The binder covered a surface of the killer suppression protein HigA made of helices and their adjoining loops, where small hydrophobic side chains sat among polar and charged ones. It was a helical minibinder of 70 residues. All the structures and binding effects described here came from a prediction model, not from laboratory experiments.

Target sequence: MDIDFRKRKLEKTFNAQSELLKAYGAPMAKAIMKRMAVLRAARDLGQVPVTPPERRHQLADDRDEQYAVDLAHPKRLIFEVNHDPIPRHEDGGIDLTKVTAITIVEVVDYH

Starting binder: NELEKLKKKIEKLIKEGEKALKEDGEAYAKAYEKLAKQFPGIPAGKEGHKDPKALAFFIEVLKDMLKDLQ

Computed backbone of the complex, before any changes:
């Protein structure tokens, strides 16, 4: 998929192995590198696995219509659809097979 | 599919990366340049050219990815 970043600093860190290692340490840097490779290679969001290790899922409430994949426990990578308009089914849910561009939002700690 | 293409690319990159890691000094730098031309955007970045440890870490990440893609 086409991948953009919400912040320039996040983009610079994610695009350099040494910066990932400095910012997050080796276990997290490895997890981020693996997840980013899958996200880049997937044709659409529907191809990103809902199974381990990714466990891709849609978020709710304060992060409505955002998505997560697992990193190294307890961290997650948060991203969102980068389409205007957002591709939807008739019921209003996001059509994942038409999501070909995403924006990386942040790394978060969920306990 | 796209994940199967990724798997094959990773397998080839691991093989060629391990060949480069058998070299040192100037021979390593030349082997890395050849690897980077074959695989544009290799995530070891520009530091991999001068630091075999950076390439070795990247290859370990790729091996982990192959396990996940099994």

At the start, binder helix 4 ran from the target's Gln17 past Met33 and Ala37, with its Asp64 and Asp68 forming salt bridges to the target's Lys30 and Lys34. Binder Leu6 in helix 1 rested on the target's Ala41, and binder Glu47 in helix 3 hydrogen-bonded to the target's Ser18. Each variant was built on the current lead, initially this design, and compared with it.

The first variant combined L3I, L6A and F58I, and the modelled interaction got weaker. Alanine at binder position 6 no longer reached the target's Ala41, while Ile58 only grazed the target's Met33, against which phenylalanine had packed. Ile3 lost an already faint contact. New hydrogen bonds from binder Glu47 to the target backbone apparently did not make up for the thinner packing.

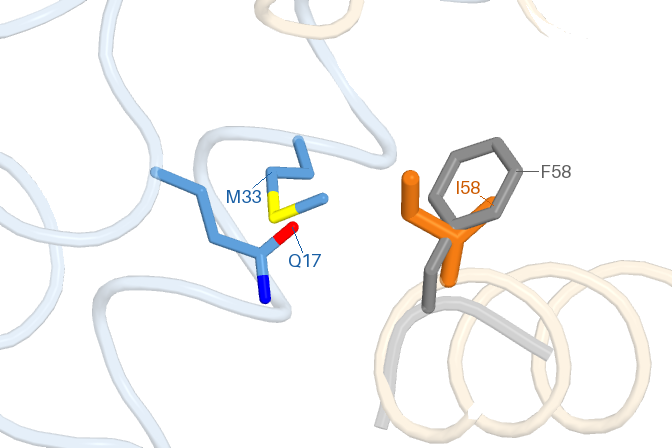
F58I near the target's Gln17 and Met33, with the old side chain in gray, the new one in orange and target residues in blue. The close-ups each come from a single predicted structure, whose polar contacts are dashed; only those that persist from model to model count as bonds in the text.

With L6F, E47T and D68Y, predicted affinity was far lower. The model could not place the binder reliably, so the new contacts were unknown. The changes removed the acids that had bonded to the target's Ser18 and Lys34, a plausible but unproven cause.

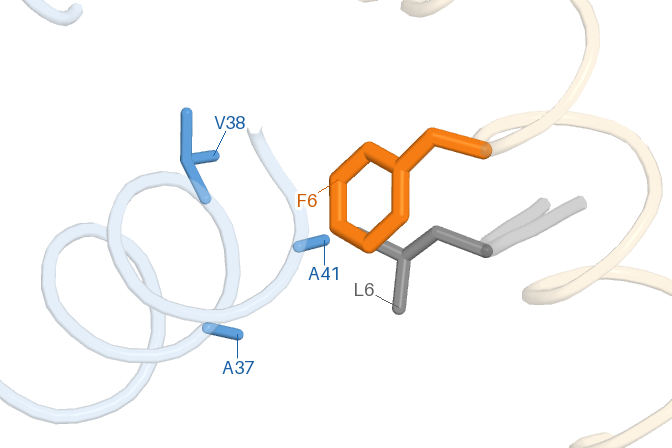
L6F beside the target's Ala37, Val38 and Ala41.

Combining L6F with A44E and D64E had a negative predicted effect. Binder Phe6 reached the target's Ala37 as well as Ala41. The longer Glu64 paired with both target lysines, Lys30 and Lys34, but stopped packing against the latter, and Glu44 made no lasting contact. These contacts did not clearly explain the decline.

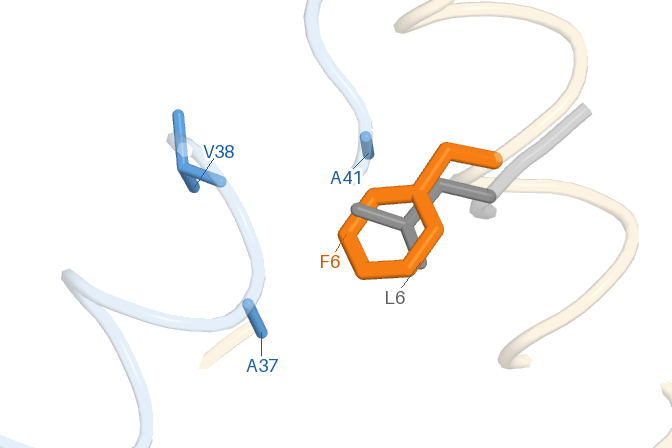
L6F with the target's Ala37, Val38 and Ala41.

E2K and F57I together made the modelled interaction much weaker. Binder Ile57 still met the target's Gln17 and Leu21, as phenylalanine had. Lys2 lay against the target's Arg43, which glutamate had only brushed, so repulsion between positive charges may have contributed.

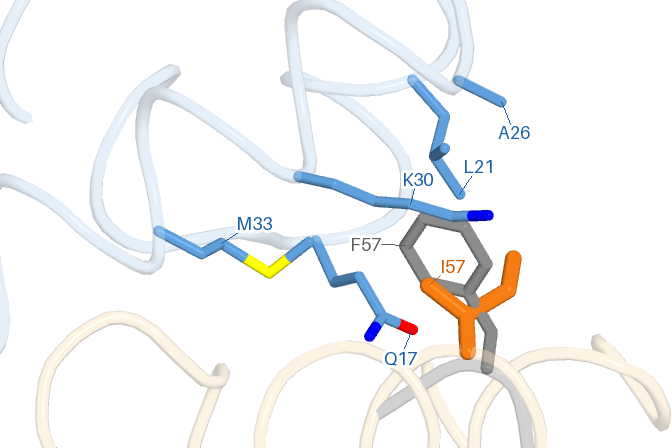
F57I among the target's Gln17, Leu21, Ala26, Lys30 and Met33.

Predicted affinity was also much lower for E47H with V61W. Binder His47 lost the hydrogen bond to the target's Ser18. Trp61 kept valine's contacts with the target's Lys30 and Met33, added Lys34 and Ala37, and bonded to the Lys30 backbone. Farther along helix 4, however, Ala54 lost its bond to the target's Gln17 and Phe57 left the target's Leu21, suggesting that the bulky ring disturbed the seating of the helix.

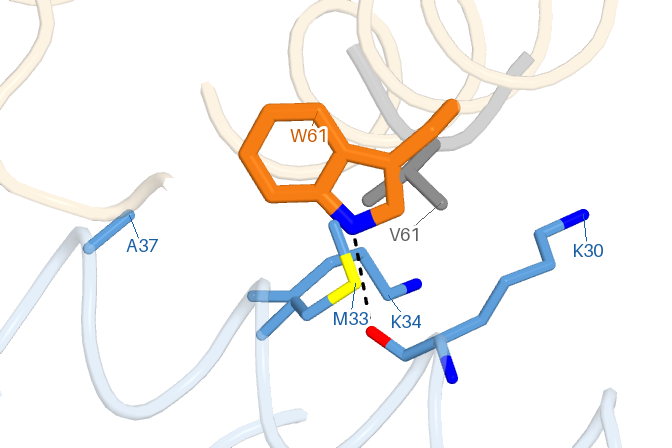
V61W with the target's Lys30, Met33, Lys34 and Ala37.

The pair L3G and D68L had a strongly negative predicted effect. Binder Leu68 kept neither aspartate's salt bridge to the target's Lys34 nor its contact with the target's Pro53, and the binder shifted position. Gly3 gave up only light contacts, though glycine also tends to destabilize a helix.

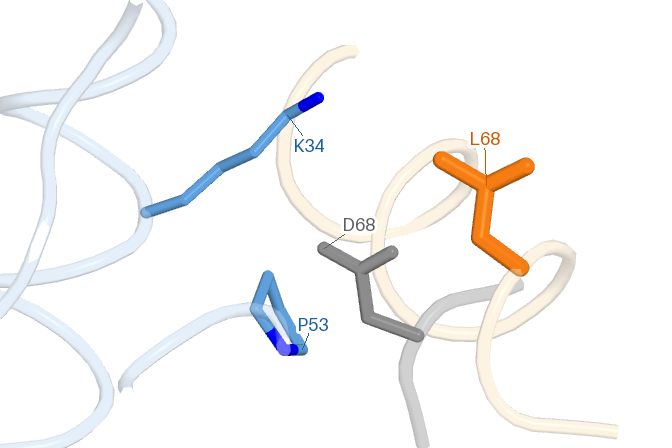
D68L near the target's Lys34 and Pro53.

Next came L6S and A54T, and the modelled interaction got far weaker. Binder Thr54 preserved the backbone hydrogen bond to the target's Gln17 and added packing there. Small, polar Ser6 lost the target's Ala41, and binder Asp68 came away from the target's Pro53. Losing the hydrophobic contact on helix 1 seemed the likelier cause.

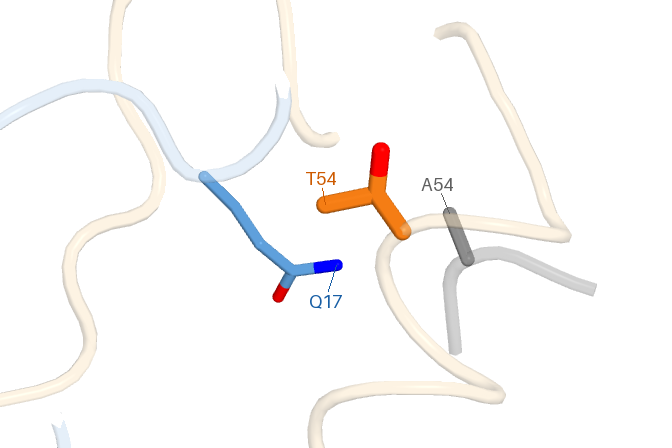
A54T next to the target's Gln17.

For L6Y, M65L and D68K, predicted affinity was much lower, and no dependable binding arrangement emerged. Binder Lys68 put a positive charge where aspartate had paired with the target's Lys34. That was a likely liability, but it could not be separated from the replacement of the residues covering the target's Ala37 and Ala41.

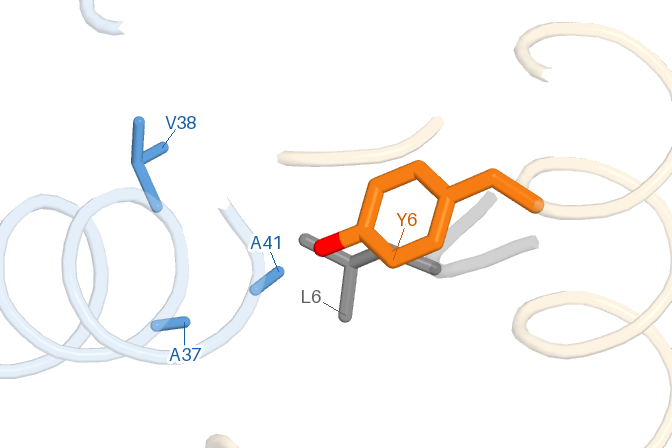
L6Y by the target's Ala37, Val38 and Ala41.

The variant with E2Q, I59V and M65V gave a stronger modelled interaction and became the current lead. Binder Gln2 hydrogen-bonded to and packed against the target's Gln47, which glutamate had scarcely reached. Val65 kept methionine's contact with the target's Lys34 but left Ala37, and position 59 stayed off the interface. Helix 1 engaged more broadly, with Leu6 reaching the target's Ala42, and Lys9 and Ile10 settling on the target's Ala41. Helix 4 gave up some contacts, including the Ala54 hydrogen bond. The shorter valine may have let helix 1 approach, although no change was tested alone.

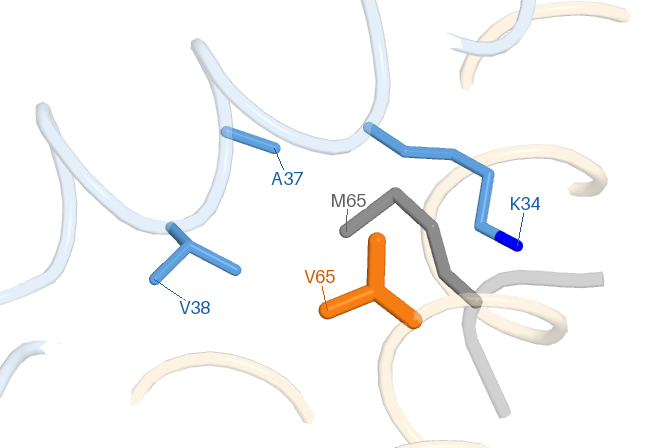
M65V beside the target's Lys34, Ala37 and Val38.

On this lead, A44S and E47S left predicted affinity about the same, and neither was kept. Binder Ser47 lost the bond to the target's Ser18, and binder Pro43 lost a backbone bond to the target's Gln17. In exchange, Ser44 bonded to the backbone of the target's Asn15 and Gln17, and Ala54 regained its bond. One polar network seemed to substitute for another.

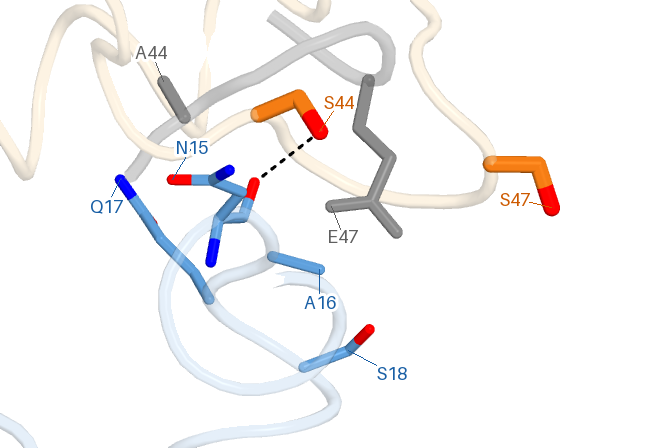
A44S and E47S near the target's Asn15, Ala16, Gln17 and Ser18.

I42F with F57I was likewise neutral in the prediction. Binder Phe42 made no lasting contact where isoleucine had grazed the target's Asn15, and Ile57 retained the target's Gln17 but lost Met33. The binder loop shed contacts while helix 4 gained others. Isoleucine was thus tolerable at 57 here, which cast more suspicion on E2K in the earlier pairing, though the background differed.

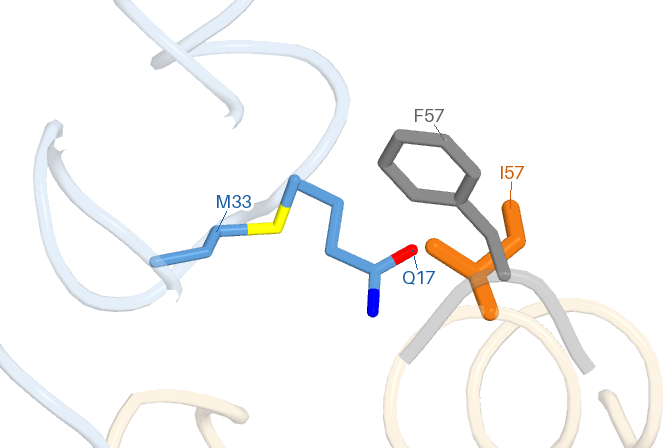
F57I with the target's Gln17 and Met33.

K5D, V61T and L62T made little difference to the modelled interaction. Binder Asp5 formed a hydrogen bond to the target's Gln47, which lysine had hardly touched. Thr61, shaped much like valine, stayed on the target's Met33 and traded Lys34 for Lys30. Thr62 lost a marginal contact, and binder Phe39 came off the target. Gains and losses apparently balanced, and the lead stayed unchanged.

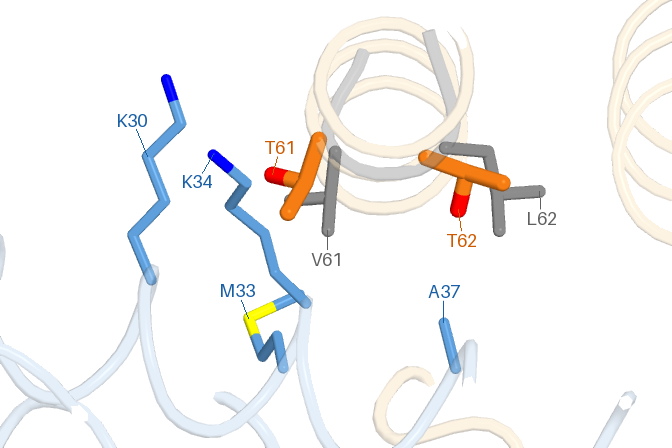
V61T and L62T near the target's Lys30, Met33, Lys34 and Ala37.

The predicted effect of Q2E with E23K was negative. Binder Glu2 retained glutamine's hydrogen bond and packing with the target's Gln47, but brought a negative charge close to the target's Asp44. Since binder position 23 had no lasting target contact either way, that repulsion was the most visible explanation.

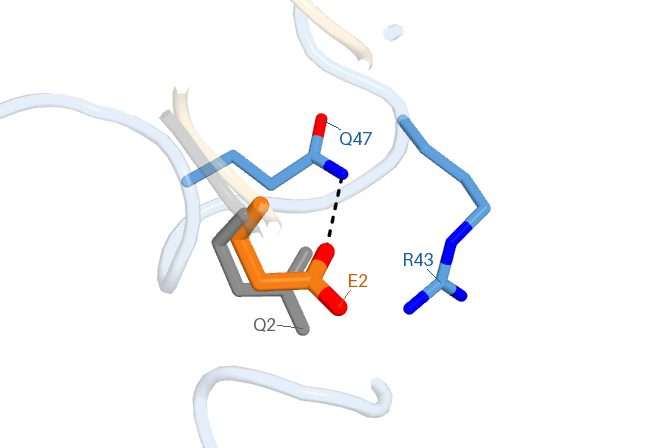
Q2E beside the target's Arg43 and Gln47.

With K5E and A54I, predicted affinity was higher, and this variant became the current lead. Binder Glu5 replaced a barely engaged lysine, forming a salt bridge to the target's Arg43 and a hydrogen bond to the target's Gln47, while Gln2 lost its own bond there. The earlier Asp5 had made no such bridge, perhaps for lack of reach. Ile54 packed against the target's Gln17, which alanine had only skimmed in the previous lead, and binder Lys9 gained a bond to the target's Ala41 backbone. Either change, or both, could have driven the gain.

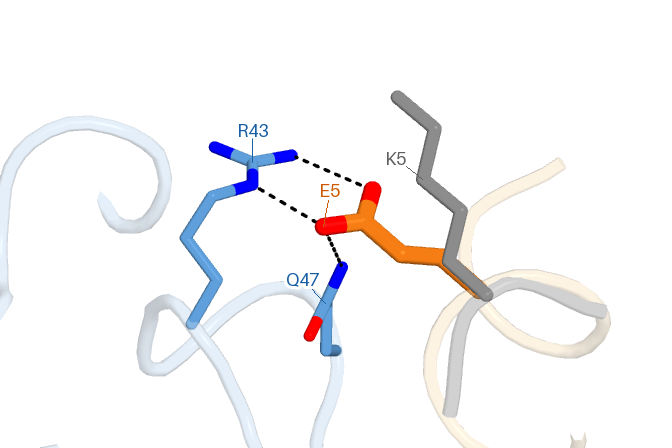
K5E with the target's Arg43 and Gln47.

Adding E23L and G41T made the modelled interaction weaker. Binder Gly41, in a loop, had hydrogen-bonded through its backbone to the target's Arg40, whereas threonine only packed against that residue. Leu23 stayed clear of the target, so any effect it had was presumably indirect.

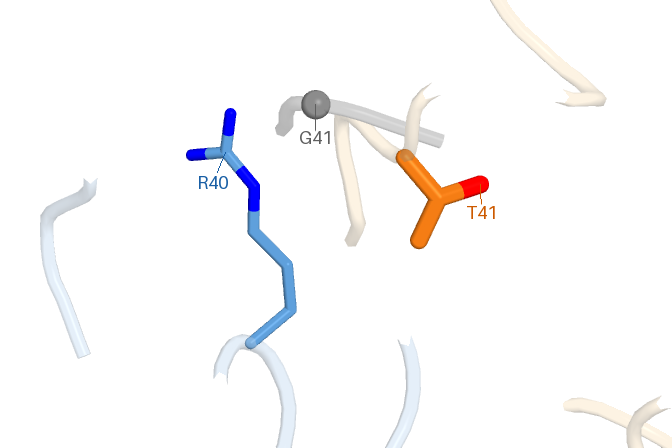
G41T next to the target's Arg40.

When G41T was paired with L13A instead, predicted affinity was essentially unchanged, and the lead was retained. Binder Thr41 again lacked the bond to the target's Arg40, this time resting on the target's Ala41 as binder Ile10 left it. Position 13 made no lasting contact, while Ile54 gained a backbone bond to the target's Gln17. Losing the glycine's bond was therefore not always costly.

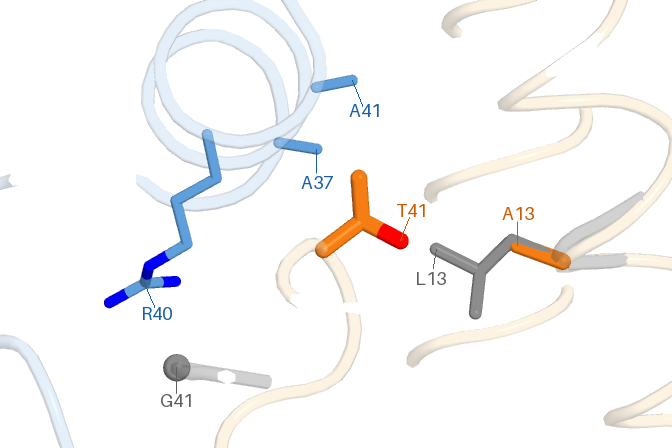
G41T and L13A with the target's Ala37, Arg40 and Ala41, the old binder laid onto the new pose.

K9Y, I54A and F58L had a negative predicted effect. Binder Tyr9 still packed on the target's Ala41 but lost lysine's hydrogen bond to its backbone. Ala54 swapped packing on the target's Gln17 for a backbone bond, and Leu58 lost a faint contact with the target's Met33. Several small losses may have added up.

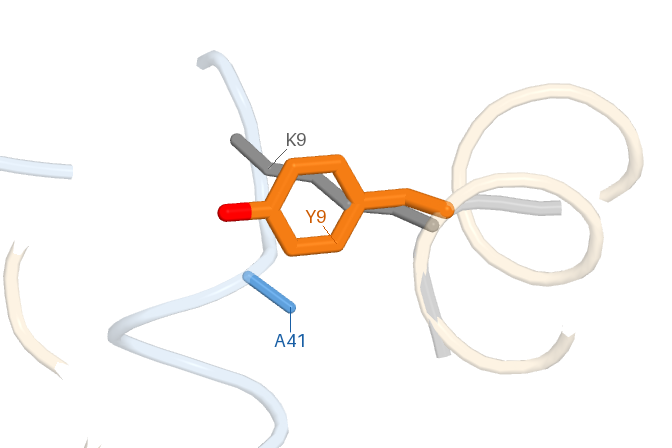
K9Y beside the target's Ala41.

After G41Y, D64Y and V65E, the modelled interaction was far weaker, with no trustworthy placement of the binder. The changes put a large ring in place of the loop glycine, removed the acid paired with the target's Lys30, and charged a position that had packed against the target's Lys34. Any of these could have been disruptive.

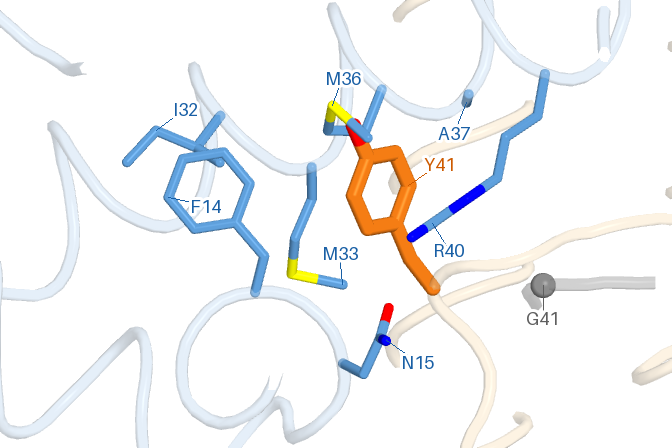
G41Y with the target's Phe14, Asn15, Ile32, Met33, Met36, Ala37 and Arg40, the variant laid onto the earlier design's pose.

I42T, P43V and L62N gave lower predicted affinity. Binder Val43 lost proline's light contacts with the target's Asn15, Ala16, Gln17 and Met33, and binder Ile54 stopped packing on the target's Gln17. Thr42 and Asn62 only brushed the target. The rigid proline may have helped hold the loop in shape.

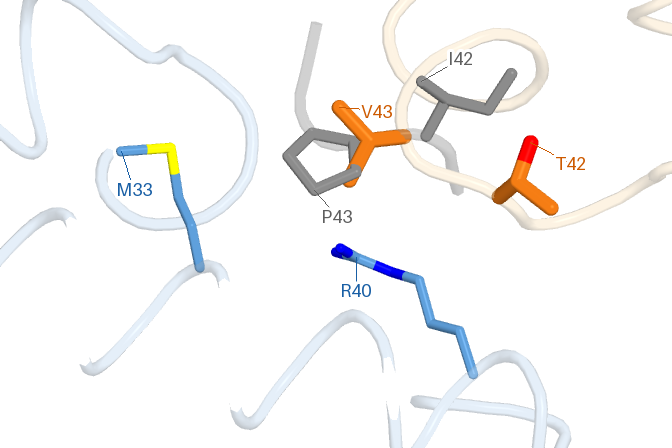
P43V and I42T near the target's Met33 and Arg40.

The best design overall was the lead produced by K5E and A54I, which also carried E2Q, I59V and M65V. Its predicted affinity was higher than that of the starting binder, and its interface was modelled with confidence.

Final binder: NQLEELKKKIEKLIKEGEKALKEDGEAYAKAYEKLAKQFPGIPAGKEGHKDPKILAFFVEVLKDVLKDLQ

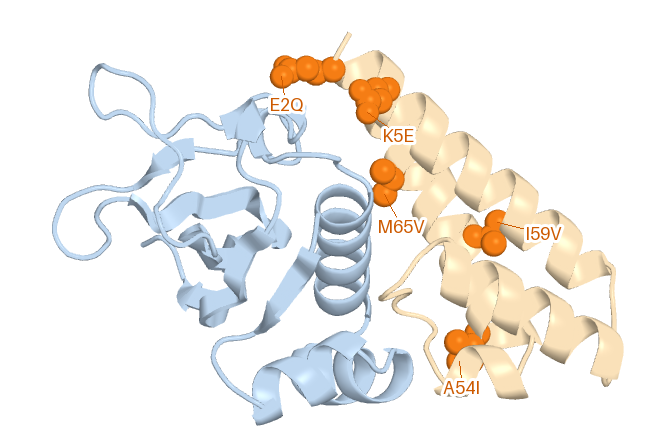
The whole final complex, with the target in pale blue, the binder in pale orange and side chains that differ from the start as orange spheres.

Since changes always came in groups, the preferences at single positions remained inferences. On binder helix 1, the predictions favored neutral Gln2 near the target's Gln47 and Asp44, acidic Glu5 facing the target's Arg43, and Leu6, Lys9 and Ile10 around the target's Ala41. On helix 4, they favored hydrophobic Ile54 and Phe57 against the target's Gln17, compact valines at 61 and 65 along the target's Met33 and Lys34, and aspartates at 64 and 68 paired with the target's Lys30 and Lys34. Between these helices, binder Gly41 and Glu47 supplied hydrogen bonds, although each could be replaced in some combinations. The predictions argued against shrinking Leu6 or making it aromatic, putting a charge at binder position 2, placing a bulky ring at 61, or giving up either acid that faced the target's lysines.